# Mutating an antibody Fv against a Methanospirillum DUF4325 protein

The target is a DUF4325 domain-containing protein from Methanospirillum: MNIKVITLTGEHCISVDDGQKIFDLVHPLLEKGEDVTLDFTDIHICASPFFNTAIGQLLRDIPIEQLQGHLKFVNLSPYGNQVAKKVISNAKEYYTNPNLQKAIDDTLLGIAESA

The starting Fv is: VH: EVQLQQSGPELVQPGASVKISCKTSGYDKIFFEIHWVKQSHGKSLEWIGGISDLLDETSYKQSFKDKATLTVDKSSSTAYMELNSLTSEDSAVYYCATIRPDYWGQGTLVTVSA VL: DILLTQSPAILSVSPGERVSFSCRASQSDSKLLHWFQQRINGSPRLLIEYVSKLVSGIPSRFSGSGSGTDFTLTINSVESEDIADYYCQQLNDLRWTFGSGTKLEIK

The predicted pose of the binder on its target:
């Protein structure tokens, strides 16, 4: 399935809310083992909150090998590729380490409650 | 559309080294990870190791830790495996493959003979 | 290290018969198990991914099942082109393990 990201997010991929729109569409497809292509044509700005929510969150229950086999990014800027790569590698470490996951979850929950 | 093209056959002397290339095209740069597999004539498949650019990690089967060295040239999307101190037991076909693995190279025959 | 044990080493069947290939893992913590076909002088060909998902372009006579430590590849009606070696594979944390293989022969 080919998904034009701009149709869901507009020209900027920066917010948690936009990330969740992508996640909600992509997660059930990848869980079934379907191929998904995210097309970033005309996207001008990408930031880690968007990628953490859209893609990093997938690693909670989808192994990285399954993502690599079935998830493709096209027309993403060099900077966007760097941000996505960093987010994915951090998320893999986070979800494969239960002690690290708990420590980070406790910290993030505290930040969200204070914000 | 993903293709893995390996370097050609090698005929080498015992004690030498060989470096096999695996040039990728159409493969995702974010999830770049290549694995190497040995198959001696008439034998089963044996995993050698894998190199992940995403994770900045290299992993080897214990028996290959001192035999094989995996590297990647990111600019050319090419993975390499160097085999050192070759003996007749290293004569085999060597494959590179993607992570699933859904794509395999054509294999590289290495023959070690006196 | 995970050990994958395939049995039997050789299966000999007639065309049209149903055949099953067994793969047993030494540990139940495997997340990813795949099945491959390798014809003589060919590169391995992925048949089944994630235990039971048929790969696009693979004939529907192939199926996979299993859980825990016991996994099965099945060919419902064997054809002469299915003469090959069959391998199970497990992926775990940037590491791969292959089973010893089962050779399928057609009488």
């Amino acid at each position: 399935m080919n998904i034009k990201v701009i149709t869901l997010t507009g020209e900027h991929c920066i917010s948690v809310d936009d990330g969740q729109k992508i996640f909600d569409l992509v997660h059930p497809l990848l869980e079934k083992g379907e191929d998904v292509t995210l097309d970033f044509t005309d996207i001008h700005i990408c930031a880690s909150p968007f990628f953490n929510t859209a893609i990093g969150q997938l690693l909670r229950d989808i192994p990285i090998e399954q993502l690599q086999g079935h998830l493709k990014f096209v027309n993403l800027s060099p900077y966007g590729n760097q941000v996505a790569k960093k987010v994915i590698s951090n998320a893999k470490e986070y979800y494969t380490n239960p002690n690290l996951q708990k420590a980070i979850d406790d910290t993030l929950l505290g930040i969200a409650e204070s914000a | 559309e993903v293709q893995l093209q390996q370097s050609g056959p090698e005929l080498v002397q015992p004690g030498a080294s060989v470096k096999i290339s695996c040039k990728t095209s159409g493969y995702d740069k974010i999830f770049f990870e290549i694995h190497w597999v040995k198959q001696s004539h008439g034998k089963s498949l044996e995993w050698i190791g894998g190199i992940s650019d995403l994770l900045d990690e290299t992993s080897y089967k214990q028996s290959f830790k001192d035999k094989a060295t995996l590297t990647v040239d990111k600019s050319s999307s090419t993975a390499y495996m160097e085999l050192n101190s070759l003996t007749s037991e290293d004569s085999a076909v060597y494959y590179c493959a993607t992570i699933r693995p859904d794509y395999w190279g054509q294999g590289t025959l290495v023959t070690v003979s006196a | 290290d995970i050990l994958l044990t395939q049995s039997p080493a050789i299966l000999s069947v007639s065309p049209g018969e149903r055949v099953s290939f067994s793969c047993r893992a030494s540990q139940s913590d495997s997340k990813l198990l795949h099945w491959f076909q390798q014809r003589i002088n060919g590169s391995p060909r992925l048949l089944i991914e994630y235990v039971s998902k048929l790969v696009s372009g693979i004939p529907s006579r192939f199926s996979g099942s299993g859980s825990g430590t016991d996994f099965t590849l099945t060919i419902n009606s064997v054809e002469s082109e299915d003469i090959a070696d069959y391998y199970c594979q497990q992926l775990n944390d940037l590491r791969w393990t292959f089973g010893s293989g089962t050779k399928l022969e057609i009488k």

The antibody meets two helical stretches of the target, around Ile64 to Leu67 and Lys85 to Lys92, along with the Gln68 to His70 loop and the strand carrying Phe73. Heavy-chain CDR1 and CDR2 cover the hydrophobic residues Ile64, Leu67, Phe73 and Ile88. CDR-H3 lies over Gln68 and Gly69, while the light chain reaches Gly33, Glu65, Gln66 and His70.

H: and L: mark the heavy and light chains, and target residues have no prefix. Numbering is sequential along each chain. Structures and outcomes alike are computed, so each verdict reflects a predicted interface score and not a measured affinity. Each candidate is compared with the template, the best design so far.

## Candidate 1: H:p.Ile30Leu/H:p.Phe31Trp

Predicted affinity increases, and this pair enters the template. H:Trp31 keeps the phenylalanine's contacts with Leu67, Gln68, Phe73 and Ile88, and also reaches Leu71, hydrogen bonding to its backbone. H:Leu30 stays against Phe73 and Lys85 but trades Asn81 for Ala84. The indole NH, a donor that phenylalanine lacks, is a plausible explanation, although the two mutations are not separated.

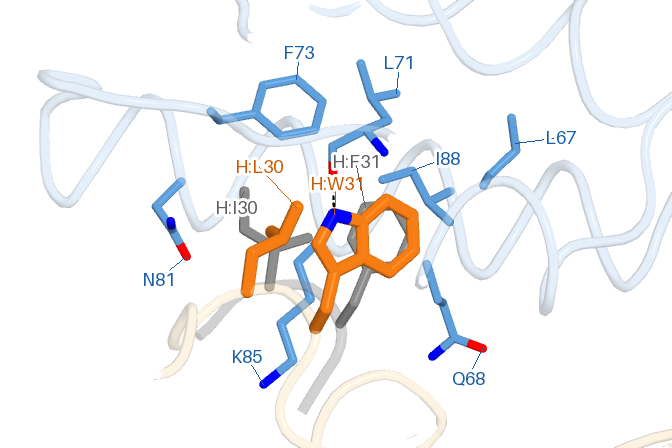
H:p.Ile30Leu/H:p.Phe31Trp near Leu67, Leu71, Phe73 and Ile88, with old side chains gray, new ones orange and target residues blue. Throughout, dashed lines are the polar contacts of just the one model drawn; only those that persist from model to model count as bonds in the text.

## Candidate 2: H:p.Leu55Ile

The score is essentially unchanged, so leucine stays. In CDR-H2, H:Leu55 rests against Lys92, and isoleucine keeps that contact while adding Ser89. This stretch of helix seems to accept either branching pattern.

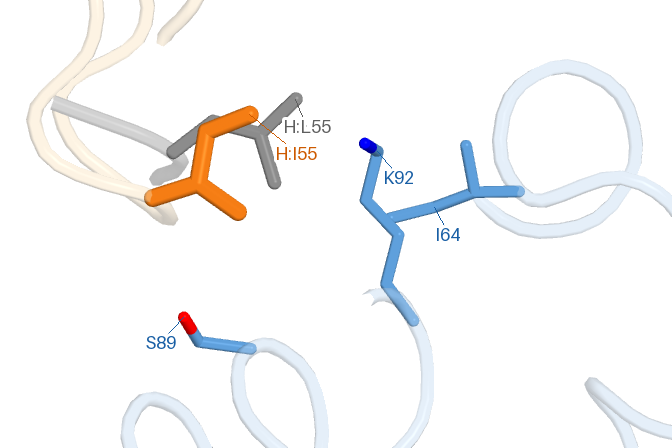
H:p.Leu55Ile beside Ile64, Ser89 and Lys92.

## Candidate 3: H:p.Leu54Pro

Proline is expected to reduce affinity greatly and is not kept. H:Leu54 lies against Lys85 and Ile88, whereas the mutant cannot be placed reliably. Proline restricts the backbone and removes its NH, so it may distort CDR-H2 as well as give up the leucine's reach.

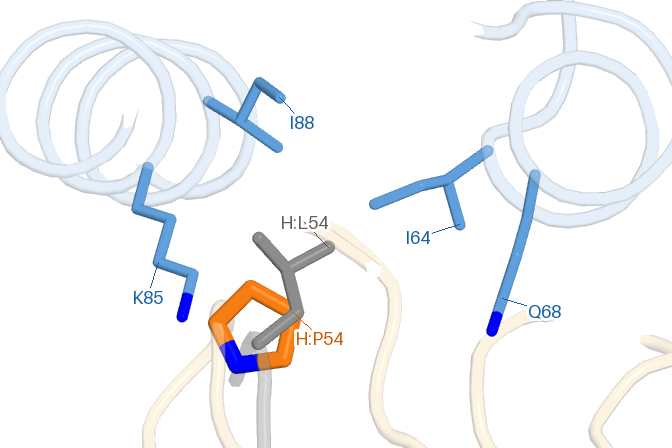
H:p.Leu54Pro with Ile64, Gln68, Lys85 and Ile88.

## Candidate 4: H:p.Glu33Gln/L:p.Leu32Ala

This candidate scores level with the template, which stands. Glutamine at H:33 hydrogen bonds to Gln68 just as glutamate does. Alanine at L:32 loses the leucine's contact with Pro63, while L:Tyr50 exchanges packing against His70 for a hydrogen bond to the Gln66 backbone. Either these changes matter little or they offset each other.

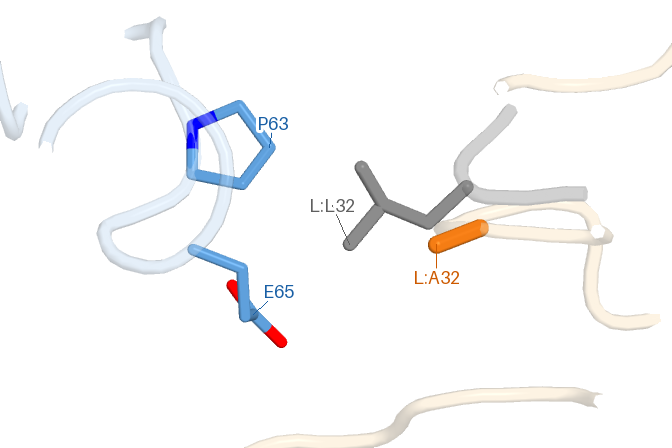
L:p.Leu32Ala near Pro63 and Glu65.

## Candidate 5: H:p.Leu30Ile/H:p.Trp31Phe/L:p.Asp93Glu

The combination is inferior by the score and is set aside. It restores the original CDR-H1, removing the donor to the Leu71 backbone, and lengthens the CDR-L3 acid that pairs with Lys92. The new contacts are too uncertain to describe. The decline fits candidate 1, though L:Glu93 may contribute.

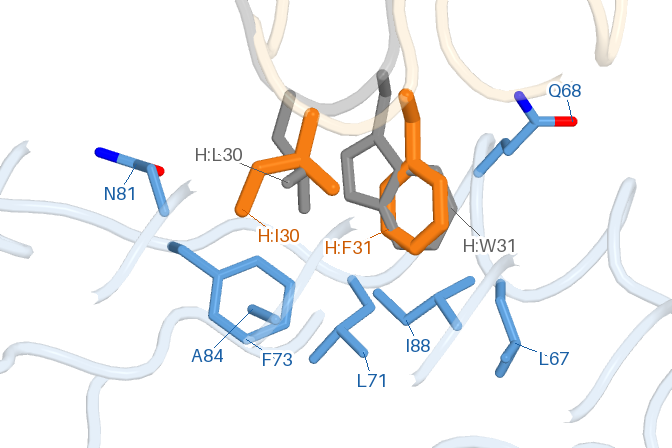
H:p.Leu30Ile/H:p.Trp31Phe among Leu67, Leu71, Phe73, Ala84 and Ile88.

## Candidate 6: H:p.Asp53Glu/H:p.Leu54Phe/L:p.Asp93Tyr

Predicted affinity holds about steady, and the template is retained. H:Glu53 only grazes Lys85, losing the aspartate's salt bridge and backbone hydrogen bond, while H:Phe54 adds Ile64 to the leucine's contacts. L:Tyr93 replaces the Lys92 salt bridge with a hydrogen bond and packing, and removes a negative charge beside Glu65. Extra nonpolar contact may compensate for the lost ion pairs.

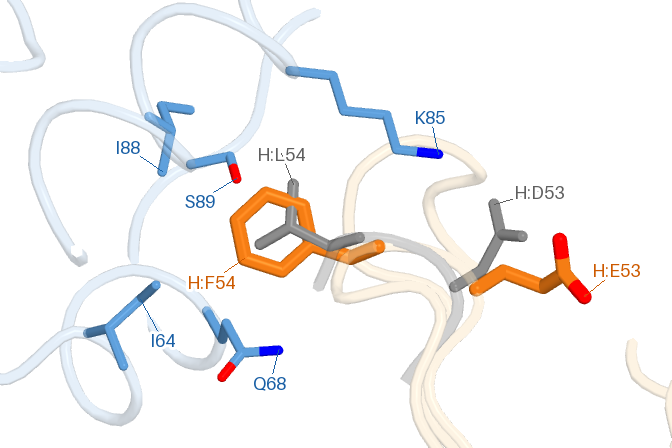
H:p.Asp53Glu/H:p.Leu54Phe with Ile64, Lys85 and Ile88.

## Candidate 7: H:p.Arg100Ser/L:p.Leu91Tyr

No clear change in affinity is predicted, and neither mutation is adopted. H:Arg100 forms a salt bridge with Asp35 and hydrogen bonds to the Gly69 backbone, whereas serine merely brushes Gly69. Tyrosine at L:91 contacts Glu65 as leucine does. Elsewhere, L:Tyr50 loses its packing against His70, and the L:Asp93 charge no longer sits close to Glu65. The contacts do not readily explain why losing arginine costs so little.

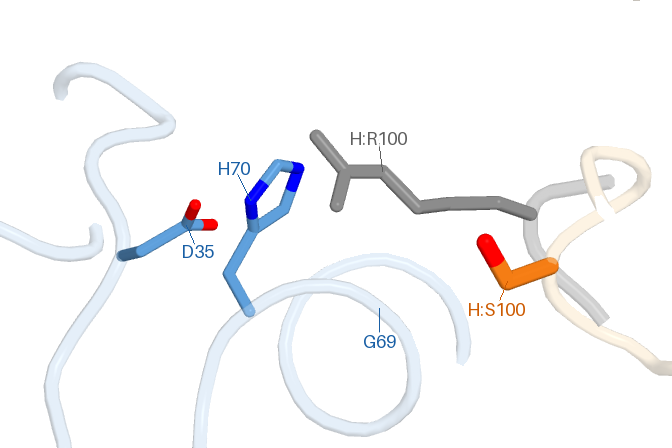
H:p.Arg100Ser beside Asp35, Gly69 and His70.

## Candidate 8: L:p.Lys53Tyr

Predicted affinity decreases, so lysine remains. From CDR-L2, L:Lys53 touches Gly33 and hydrogen bonds to its backbone. The tyrosine variant has no dependable placement, but a flexible amine probably suits this loop backbone better than a rigid ring does.

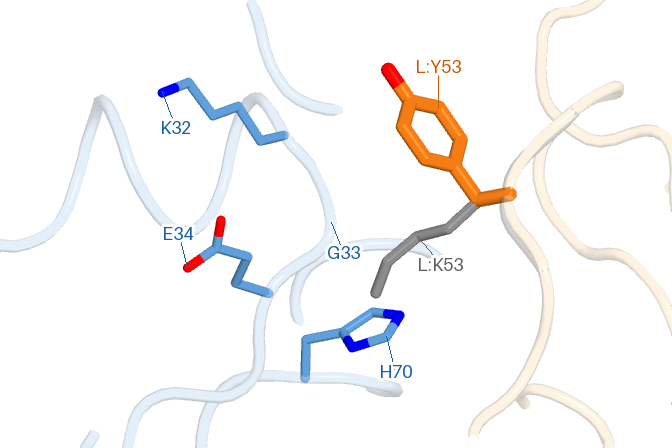
L:p.Lys53Tyr laid onto the template's pose, near Lys32, Gly33, Glu34 and His70.

## Candidate 9: H:p.Ile99Gly

This single mutation is expected to enhance affinity greatly, and it joins the template. H:Ile99 in CDR-H3 presses against Gln68, which glycine hardly touches. Meanwhile the H:Trp31 backbone gains a hydrogen bond to Gln68, and the close approach of like charges between L:Asp93 and Glu65 disappears. Removing the branched side chain may give Gln68 room to settle against CDR-H1, and glycine's backbone freedom could also help.

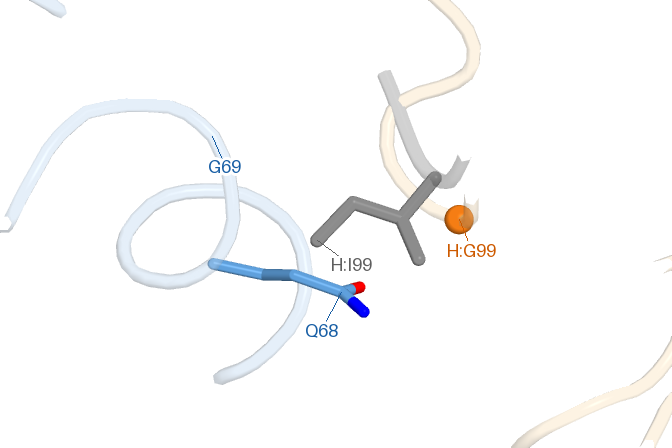
H:p.Ile99Gly next to Gln68 and Gly69.

## Candidate 10: L:p.Leu91Asn/L:p.Asp93Lys

By the score, this CDR-L3 pair is inferior, and the template stays. L:Asn91 retains little of the leucine's contact with Glu65. L:Lys93 keeps the hydrogen bond from its backbone to Glu65 but cannot pair with Lys92. These losses may outweigh the salt bridge that H:Arg100 gains with Asp35.

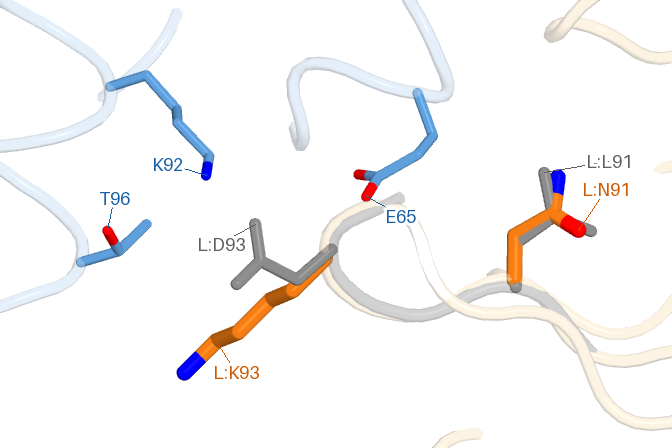
L:p.Leu91Asn/L:p.Asp93Lys with Glu65, Lys92 and Thr96.

## Candidate 11: H:p.Ser52Asp/H:p.Asp102Asn

Predicted affinity decreases sharply, and the pair is dropped. Neither position touches the target consistently, before or after mutation, and the only contact lost is between L:Leu91 and Glu65. That hardly explains so large a fall, although an indirect effect on loop shape is possible.

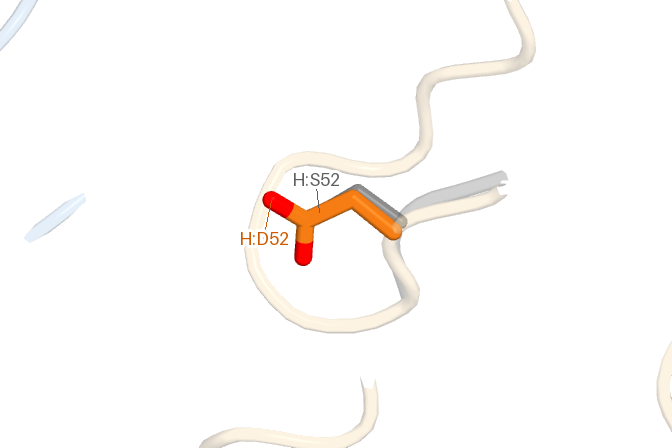
H:p.Ser52Asp, with no target residue near enough to draw.

## Candidate 12: L:p.Tyr50Leu/L:p.Leu91Asn/L:p.Asp93Lys

This candidate is superior by the score, and all three mutations carry forward. L:Leu50 keeps the contact with Gln66 but gives up the tyrosine's packing and hydrogen bond with His70. H:Arg100 now bonds to His70 and pairs with Asp35, while L:Leu32 shifts from Pro63 to Gln66. L:Asn91 lies against Glu65, and L:Lys93 again keeps only its backbone bond.

Candidate 10 differs only at L:50, so leucine makes the difference in this background, perhaps by opening His70 to the arginine.

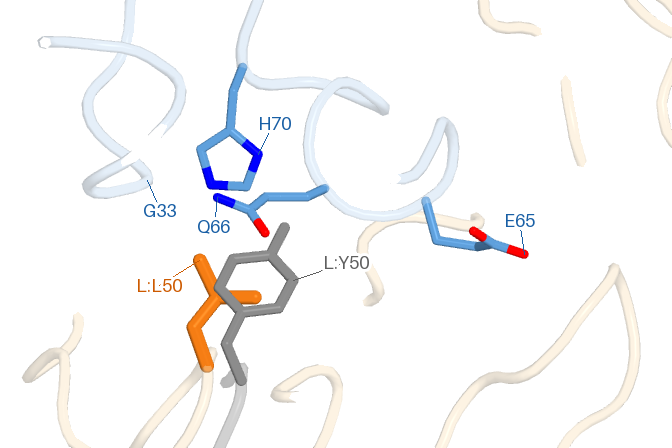
L:p.Tyr50Leu among Gly33, Glu65, Gln66 and His70.

## Candidate 13: H:p.Leu30Tyr

Tyrosine here is expected to reduce affinity, and leucine is kept. H:Tyr30 preserves the contacts with Phe73, Lys85 and Ile88, adds Ala84, and hydrogen bonds to the backbones of Ala84 and Lys85. However, H:Leu54 loses Ile88. The larger ring may crowd its neighbour off the helix, at a cost the new bonds do not repay.

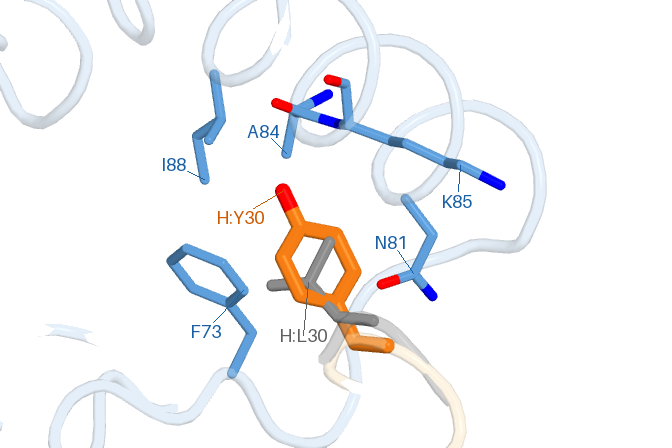
H:p.Leu30Tyr with Phe73, Ala84, Lys85 and Ile88.

## Candidate 14: H:p.Glu33Asp/H:p.Ser52Asp/L:p.Asn92Arg

The score is comparable to the template's, so nothing is carried over. Both new aspartates hydrogen bond to Gln68, but the H:Trp31 backbone stops doing so. H:Leu30 trades Lys85 and Ile88 for Asn81, H:Leu55 reaches Ile64, and the L:Leu94 backbone bonds to Glu65. L:Arg92, like the asparagine, only skims Glu65. Gains and losses appear to cancel.

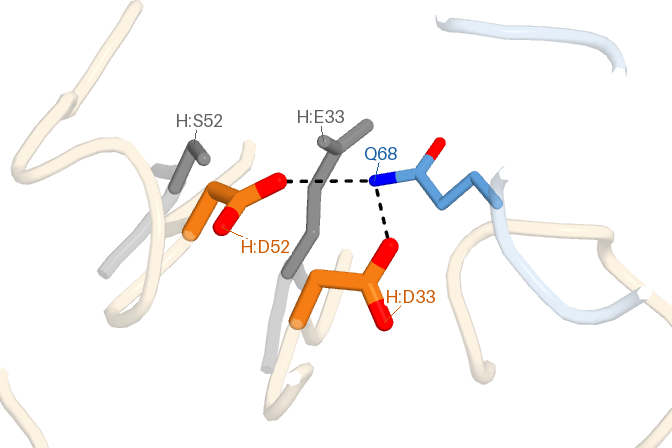
H:p.Glu33Asp/H:p.Ser52Asp beside Gln68.

## Candidate 15: H:p.Asp53Leu/H:p.Leu54Trp/L:p.Asn91Lys

With these mutations predicted affinity decreases, leaving the template in place. H:Leu53 loses both the salt bridge and the backbone hydrogen bond to Lys85. H:Trp54 also leaves Lys85, keeping Ile88 and reaching Ile64 and Gln68. L:Lys91 and H:Glu33 gain hydrogen bonds to Gln68, while those from H:Trp31 to Gln68 and H:Arg100 to His70 vanish. Releasing Lys85 may contribute, but candidate 6 tolerates losing the same salt bridge.

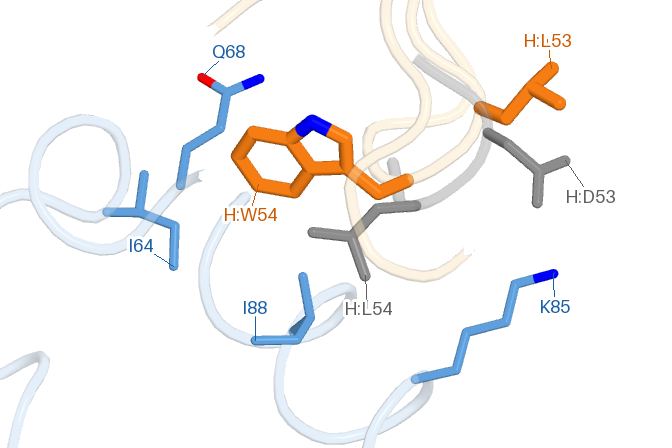
H:p.Asp53Leu/H:p.Leu54Trp near Ile64, Gln68, Lys85 and Ile88.

## Candidate 16: H:p.Asp102Asn

Expected affinity is much the same, and aspartate stays. Neither side chain makes a lasting target contact, and H:Glu33 simply switches from packing to hydrogen bonding with Gln68. Both mutations of candidate 11 are thus tolerated apart in a later template, so that fall may depend on their pairing or on the background.

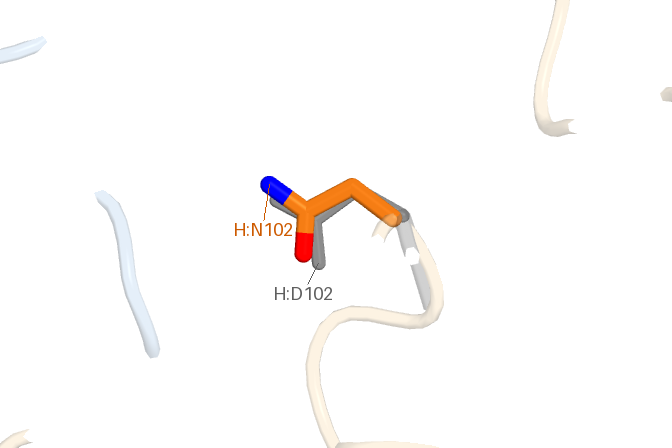
H:p.Asp102Asn, with no target residue within drawing range.

## The final design

Candidate 12 is the best overall and is far superior to the start by the score, with a confidently predicted interface. It carries H:p.Ile30Leu/H:p.Phe31Trp/H:p.Ile99Gly and L:p.Tyr50Leu/L:p.Leu91Asn/L:p.Asp93Lys.

Its sequence is: VH: EVQLQQSGPELVQPGASVKISCKTSGYDKLWFEIHWVKQSHGKSLEWIGGISDLLDETSYKQSFKDKATLTVDKSSSTAYMELNSLTSEDSAVYYCATGRPDYWGQGTLVTVSA VL: DILLTQSPAILSVSPGERVSFSCRASQSDSKLLHWFQQRINGSPRLLIELVSKLVSGIPSRFSGSGSGTDFTLTINSVESEDIADYYCQQNNKLRWTFGSGTKLEIK

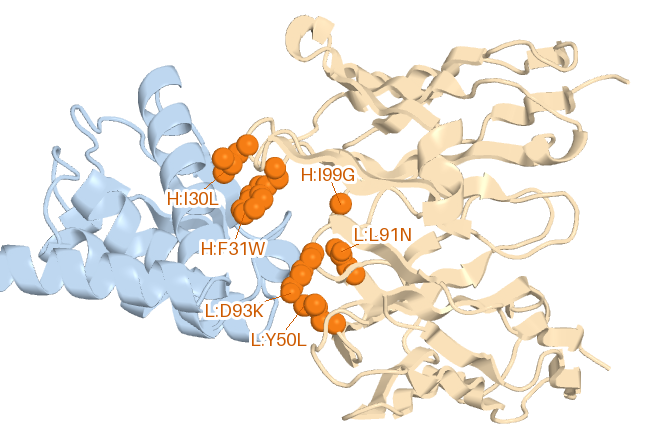
The whole final complex, with the target pale blue, the binder pale orange and side chains that differ from the start as orange spheres.

## What this target wants from a binder

The predictions favor nonpolar cover over Leu67, Phe73 and Ile88, supplied by H:Leu30, H:Trp31 and H:Leu54, with the tryptophan also bonding to the Leu71 backbone. Around the Gln68 to His70 loop they favor less bulk: glycine at H:99 gives the largest gain, and leucine outscores tyrosine at L:50 alongside L:Asn91 and L:Lys93.

Charged side chains complete the modelled interface. H:Asp53 pairs with Lys85, H:Glu57 with Lys92 and H:Arg100 with Asp35, while L:Lys53 meets Gly33. No individual salt bridge is shown to be essential, and H:55 accepts leucine or isoleucine.

The predictions disfavor proline at H:54, tyrosine at H:30 or L:53, and two combinations as tested: H:Asp52 with H:Asn102, and H:Leu53 with H:Trp54 and L:Lys91. Overall, they favor side chains that fit the surface while leaving their neighbours room to reach it.